User: How does this starting minibinder sit on its target, an Escherichia coli protein classed among the superfamily I DNA and RNA helicases and helicase subunits?

Starting binder: QSALRLARKFLSPETRRRFRSLYRALRRAMEGDADEAELREAIKEFVSFLFETAERERRRARQ

Target: MTEREQRFLRRLDRVTDTRQWRLCPQVRVADIVRVAPDRKSGSREWWQLFCLVSQWHCDVVITDRAGRIIAAVELDDRSHQELKRQRRDLLLEEVLKQAGIPLLRGDNEQQLTARVRAHLCAQRPEAAA

The two are predicted to dock like this:
């Protein structure tokens, strides 16, 4: 995990209500899909194949206290021009889309943090009580 | 390479041929000079195939 990603995670942690939400850094994409509400399926061999073709991690996954996935969060590399990474980001985007997992992504740490806060606020009307 | 070897162990010959074709097309697009539209299409086809295959396998196991 890069220094930029570590700084972003610390920023999220400072503004996240940990009584409601868990921040899970560097979660394997296969593990996200395994517990997704729309795509929990496949034989053991299918999952082994899926893991081989999706050998990357999402920067942060946010769950509720029961472990239900609320969103995946990706901090885009604003300082990197590596086409290979950008292309893998498109693959991640499509996997999460078809698995029904909301993906919040951007290259500005402060703006992405604000978007995450807004998303979480929309998910917890009863937590304010 | 390892993905193709594993696919041989549990996919039917027809499904394995489809996986091989789509996976190789995805790899070429990911590593080559494919434009964004071409890459997105290869990605969409591959991911859809994976999830359809998992669903199909699960339905057969549950009959």

Expert: Binder helix 3 runs along the target, with I43 and V47 against the stretch from L90 to Q98, and L50, F51 and A54 around target W46. Helix 1 covers target L49, while the end of helix 2 and the next loop hydrogen-bond to target R87. All structures and binding outcomes here are computed, not measured.

User: What does L50M/A54Q do?

Expert: Binder L50 touches target F50 and makes a backbone hydrogen bond to target W46, on which binder A54 also rests. Predicted affinity rises, and this mutant becomes the template. The methionine keeps that bond and contacts target W46, L49 and F50, while the glutamine hydrogen-bonds to the backbone of target R39 and S41. Flexible hydrophobic packing and a polar link to the loop may both help, but their shares cannot be separated.

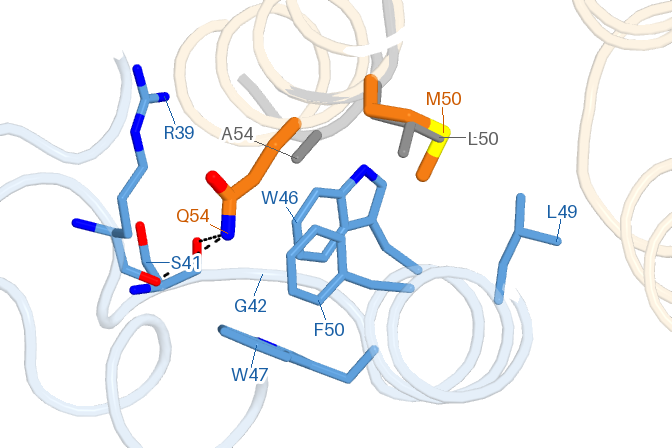
L50M/A54Q beside target R39, S41, W46, L49 and F50, with old side chains gray, new ones orange and target residues blue. Throughout, dashed lines are the polar contacts of just the one model drawn; the discussion ignores those that don't recur across predictions.

User: What about S48T?

Expert: Binder S48, in helix 3, hydrogen-bonds to target Q98. The edit is predicted to weaken binding, so the template stays. Threonine keeps the bond, but binder F51 leaves target V33, R39 and F50 and meets V95. The added methyl may disturb nearby packing in this template.

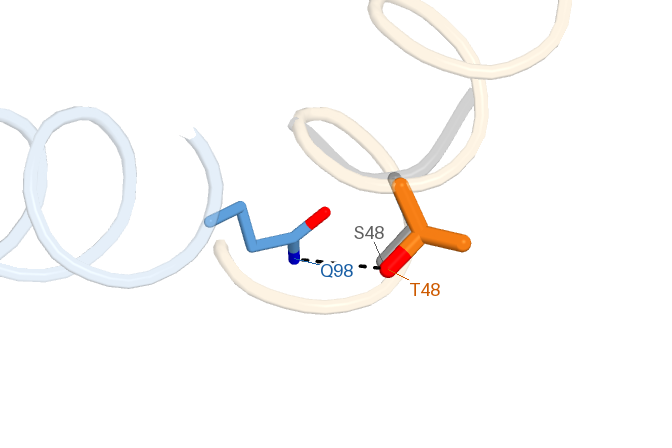
S48T beside target Q98.

User: How does F19V/Q54N fare?

Expert: Binder F19, in helix 2, lies against target L49, and binder Q54 bonds to the target loop. There is a large predicted loss, and neither edit is kept. Valine still touches target L49, but asparagine, one carbon shorter than glutamine, loses both loop bonds. Helix 1 also loses contact with target W46 and L49. Reduced reach at either position could be responsible.

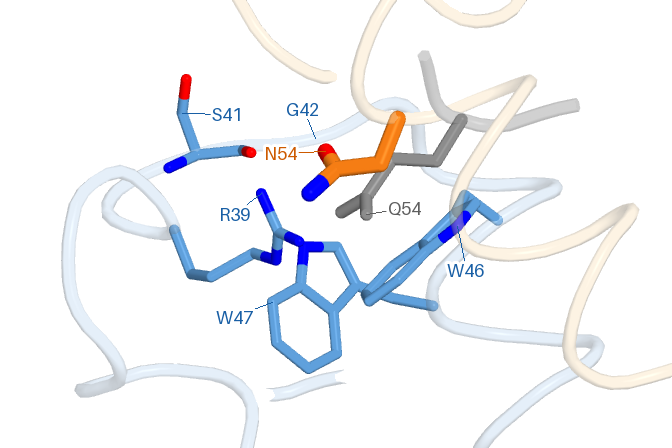
Q54N near target R39, S41 and W46.

User: And S48D/M50I?

Expert: Binder S48 bonds to target Q98, while binder M50 nestles among target W46, L49 and F50. Predicted affinity falls sharply, and the pair is dropped. Aspartate keeps the bond but puts a negative charge near target E94. Isoleucine loses the backbone bond to target W46, and helix 1 sheds contacts. Charge repulsion and a stiffer, branched side chain are both plausible causes.

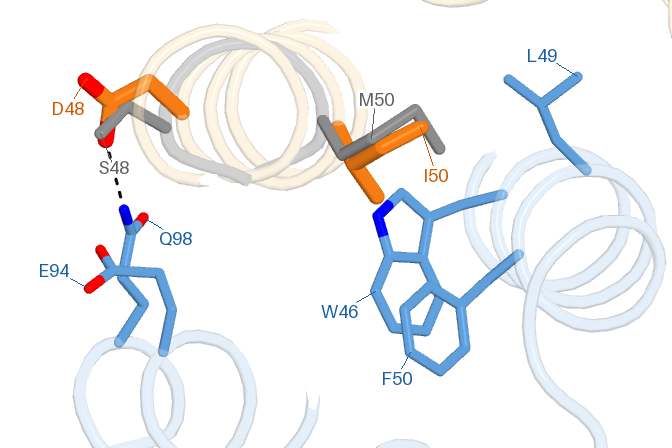
S48D/M50I with target W46, L49, F50, E94 and Q98.

User: What happens with A3I/V47N?

Expert: Binder A3, in helix 1, only grazes target L49, L52 and V53, whereas binder V47 sits against target E94, V95 and Q98. The modelled interface deteriorates greatly, so the template stands. The mutant cannot be placed reliably, leaving its contacts unknown. Burying a polar amide where valine fits may be costly, though the bulkier isoleucine could also contribute.

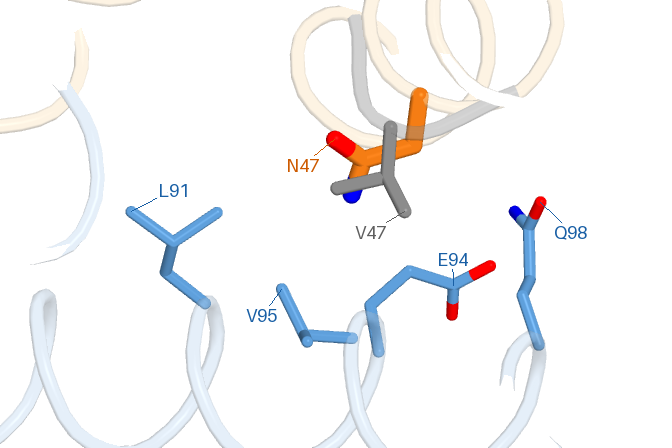
V47N laid onto the template's pose, near target L91, E94, V95 and Q98.

User: What comes of F10L/E57D?

Expert: Binder F10, in helix 1, contacts target E45, W46 and L49, and binder E57, in helix 3, hydrogen-bonds to target S43. Predicted affinity decreases, and both edits are set aside. Leucine misses target W46, and aspartate loses the hydrogen bond. Binder F51 and Q54 also give up contacts. Both replacements may be too short for this edge of the site.

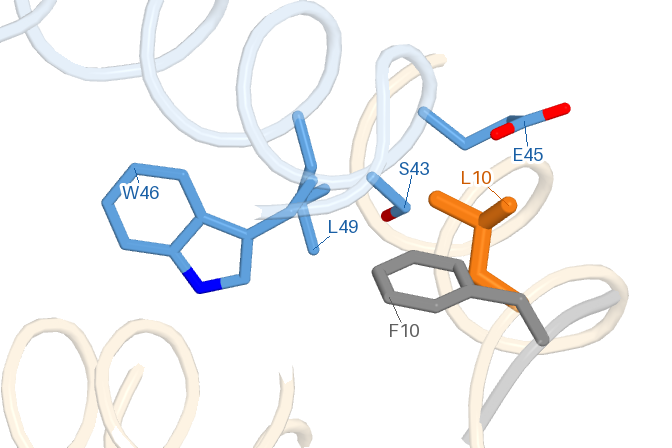
F10L near target S43, E45, W46 and L49.

User: How about F51Y/Q54A?

Expert: Binder F51 is surrounded by target V33, R39, W46, F50 and Q98, and binder Q54 bonds to the loop backbone. Predicted affinity is about the same, so the template is retained. Tyrosine preserves most of the ring's packing and bonds to the backbone of target V95. Alanine loses glutamine's bonds, but binder E57 and R58 form others with that loop. These gains and losses may cancel.

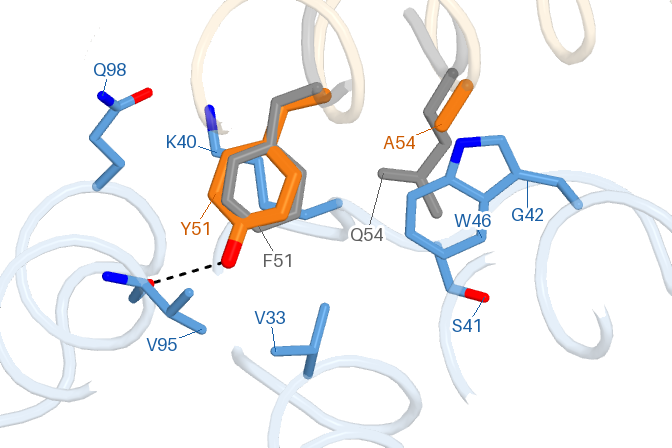
F51Y/Q54A among target V33, K40, S41, W46, V95 and Q98.

User: What does L39A do?

Expert: Binder L39, early in helix 3, leans on target R87 and L90. The modelled interface improves, and L39A joins L50M/A54Q in the template. Alanine touches only target R87, but binder M30 now reaches target L91. Farther along, binder Q54 gains contact with target S41, and binder E57 bonds to the backbone of target S43. A smaller, helix-friendly side chain may let the binder settle more closely.

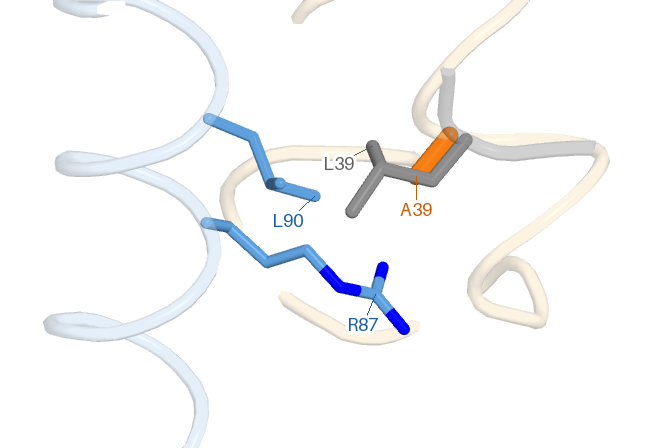
L39A beside target R87 and L90.

User: And Y23G?

Expert: Binder Y23, in helix 2, rests on target V53. The result is a predicted loss, so tyrosine stays. Glycine merely brushes target L49, and the binder shifts. New hydrogen bonds appear, but helix 1 leaves target L49 and binder M50 loses its bond to target W46. Removing the ring probably takes away a support, and glycine may also loosen the helix.

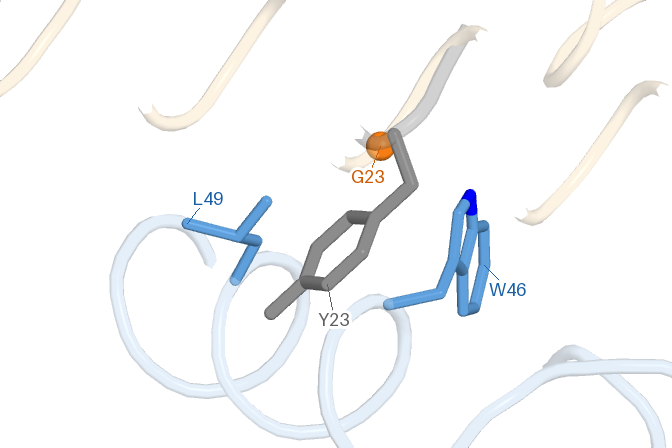
Y23G near target W46 and L49, with the old binder laid onto the new pose.

User: What does S48T do on this template?

Expert: Binder S48 still bonds to target Q98. This time predicted affinity hardly moves, and serine is retained. Threonine keeps the bond without altering other contacts. Its earlier cost therefore seems to depend on the surrounding design, which differs only by L39A.

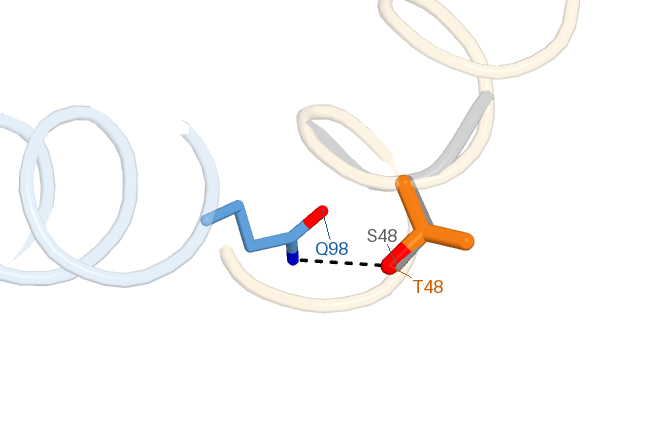
S48T next to target Q98.

User: How does F51M/Q54L turn out?

Expert: Binder F51 fills its pocket, which now includes target A99, while binder Q54 engages target R39, S41 and W46. The pair is predicted to weaken binding and is not adopted. Methionine contacts only target V33, and leucine only target W46. The likely costs are the missing flat ring and a side chain unable to hydrogen-bond to the loop.

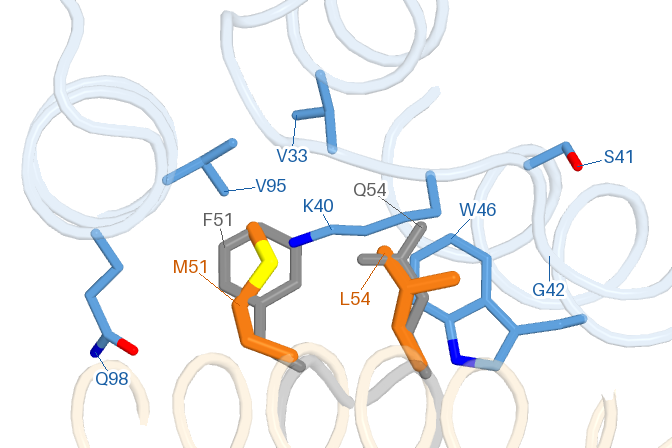
F51M/Q54L among target V33, S41, W46, V95 and Q98.

User: What about A29L?

Expert: Binder A29, near the end of helix 2, bonds through its backbone to target R87. Predicted affinity drops steeply, so alanine remains. Leucine touches target Q86 instead, the bond disappears, and the binder moves, rearranging contacts as far away as helix 1. The original pose may have too little room for leucine here.

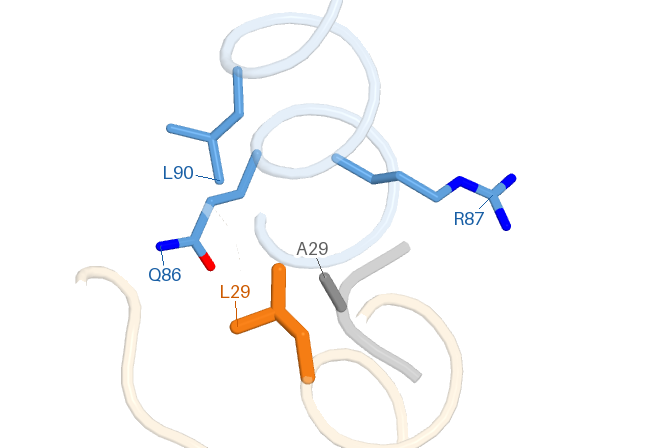
A29L near target Q86, R87 and L90.

User: What follows from D35E?

Expert: Binder D35, in the loop before helix 3, has only glancing contact with target R87. Predicted binding is essentially unchanged, as is the template. Glutamate stays equally peripheral, which may explain the tolerance. A salt bridge appears between binder E31 and target K84, as does a backbone bond from binder K44 to target Q98, without evident benefit.

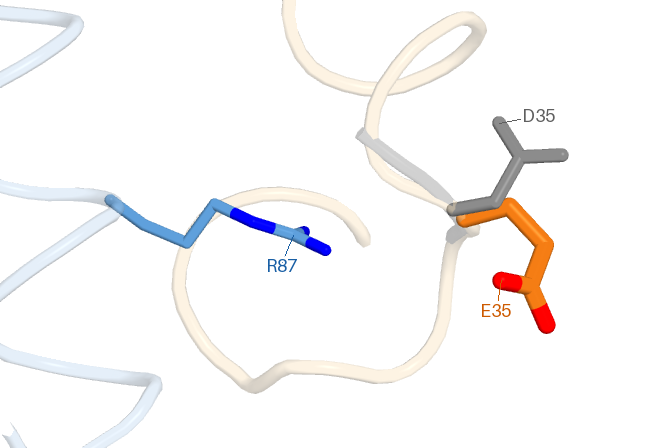
D35E near target R87.

User: And K44R?

Expert: Binder K44, in helix 3, lies against target E94. Predicted affinity holds roughly steady, and the edit is not carried forward. Arginine keeps that contact and adds a backbone bond to target Q98, while binder F51 loses touch with target F50. Either long, positive side chain seems suitable beside the glutamate.

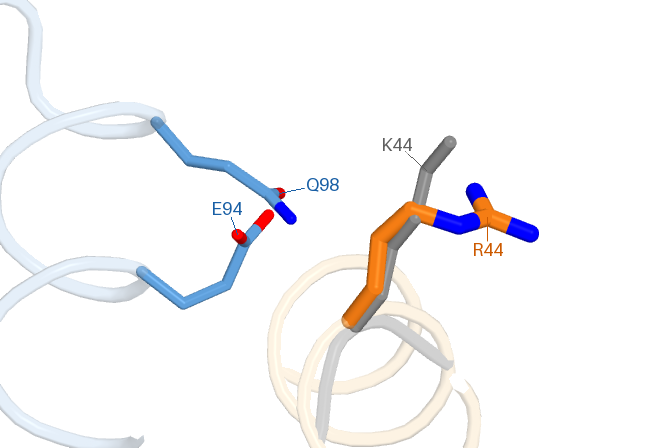
K44R beside target E94 and Q98.

User: How does L26V/E36F fare?

Expert: Binder L26, in helix 2, scarcely reaches target L91, and binder E36, in helix 3, just skims target R87. The modelled interface deteriorates severely, and the pair is discarded. The binder repositions, with phenylalanine on target L90 and valine faintly touching target L52. Helix 1 loses contacts as binder F19 and R20 meet target E45. Valine may disturb the binder's helix packing, or phenylalanine may favor another pose; the contacts do not settle which.

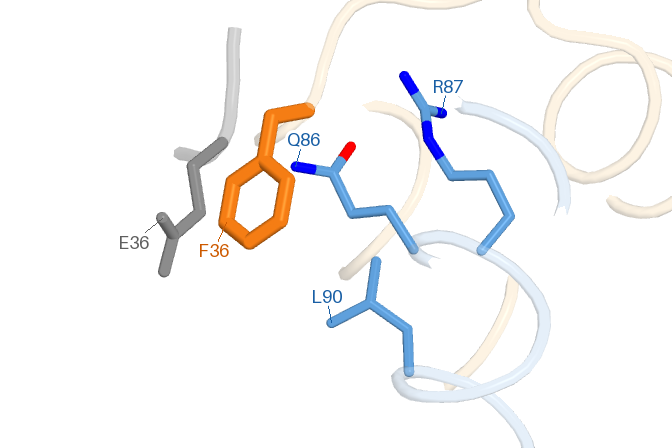
E36F near target Q86, R87 and L90.

User: What happens with A34V/F51L?

Expert: Binder A34, in the loop, makes a backbone bond to target R87, and binder F51 occupies the pocket beside target W46. A large predicted loss follows, leaving the template in place. Valine preserves its bond, but leucine touches only target Q98, and binder Q54 loses both loop bonds. That suggests an underfilled pocket, although a cost from A34V cannot be excluded.

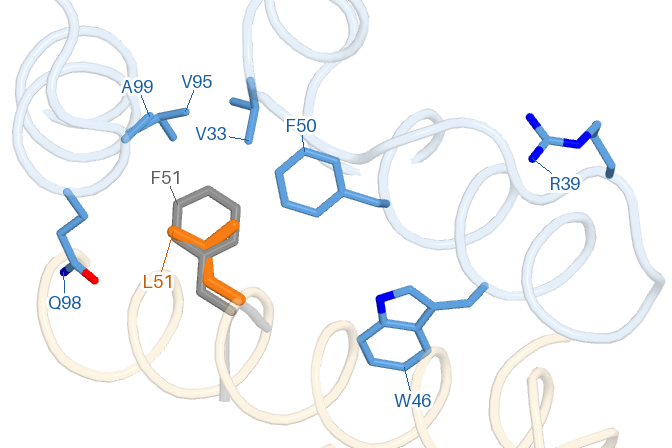
F51L among target V33, R39, W46, F50, Q98 and A99.

User: Which design is best overall?

Expert: It is L39A/L50M/A54Q, with a large predicted gain over the start and a confidently modelled interface.

Final binder: QSALRLARKFLSPETRRRFRSLYRALRRAMEGDADEAEAREAIKEFVSFMFETQERERRRARQ

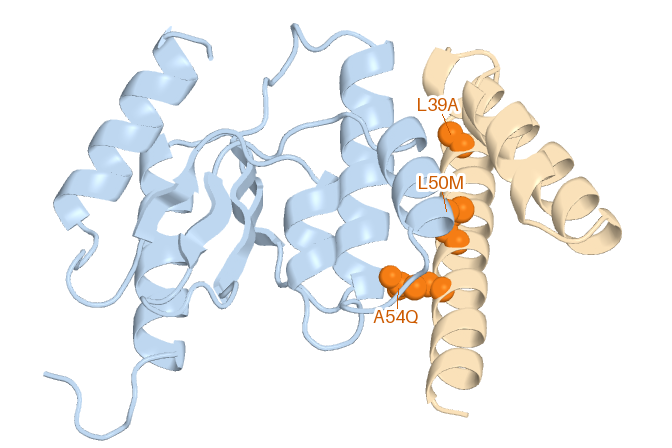
The whole final complex, with the target pale blue, the binder pale orange and the L39A/L50M/A54Q side chains as orange spheres.

User: What does this target want from a binder?

Expert: The predictions favor a helix with an aromatic ring at binder position 51, in the pocket lined by target V33, W46, F50 and Q98. Beside it they favor flexible, hydrophobic M50 together with Q54, whose amide reaches the backbone of target R39 and S41. These preferences all come from paired edits, so each residue's share is uncertain.

Binder I43 and V47 supply nonpolar packing along the target helix around L91 and V95, while binder F10, F19 and Y23 cover target L49 and V53 with rings. Near target R87, the predictions favor backbone hydrogen bonds and small side chains, with alanine preferred to leucine at binder positions 29 and 39. A long, positive residue at binder position 44 suits target E94, and serine at 48 suits target Q98.

They argue against stripping away the contacting rings or crowding binder position 29. More tentatively, they also disfavor a polar residue at binder position 47 and a negative charge at 48, next to target E94.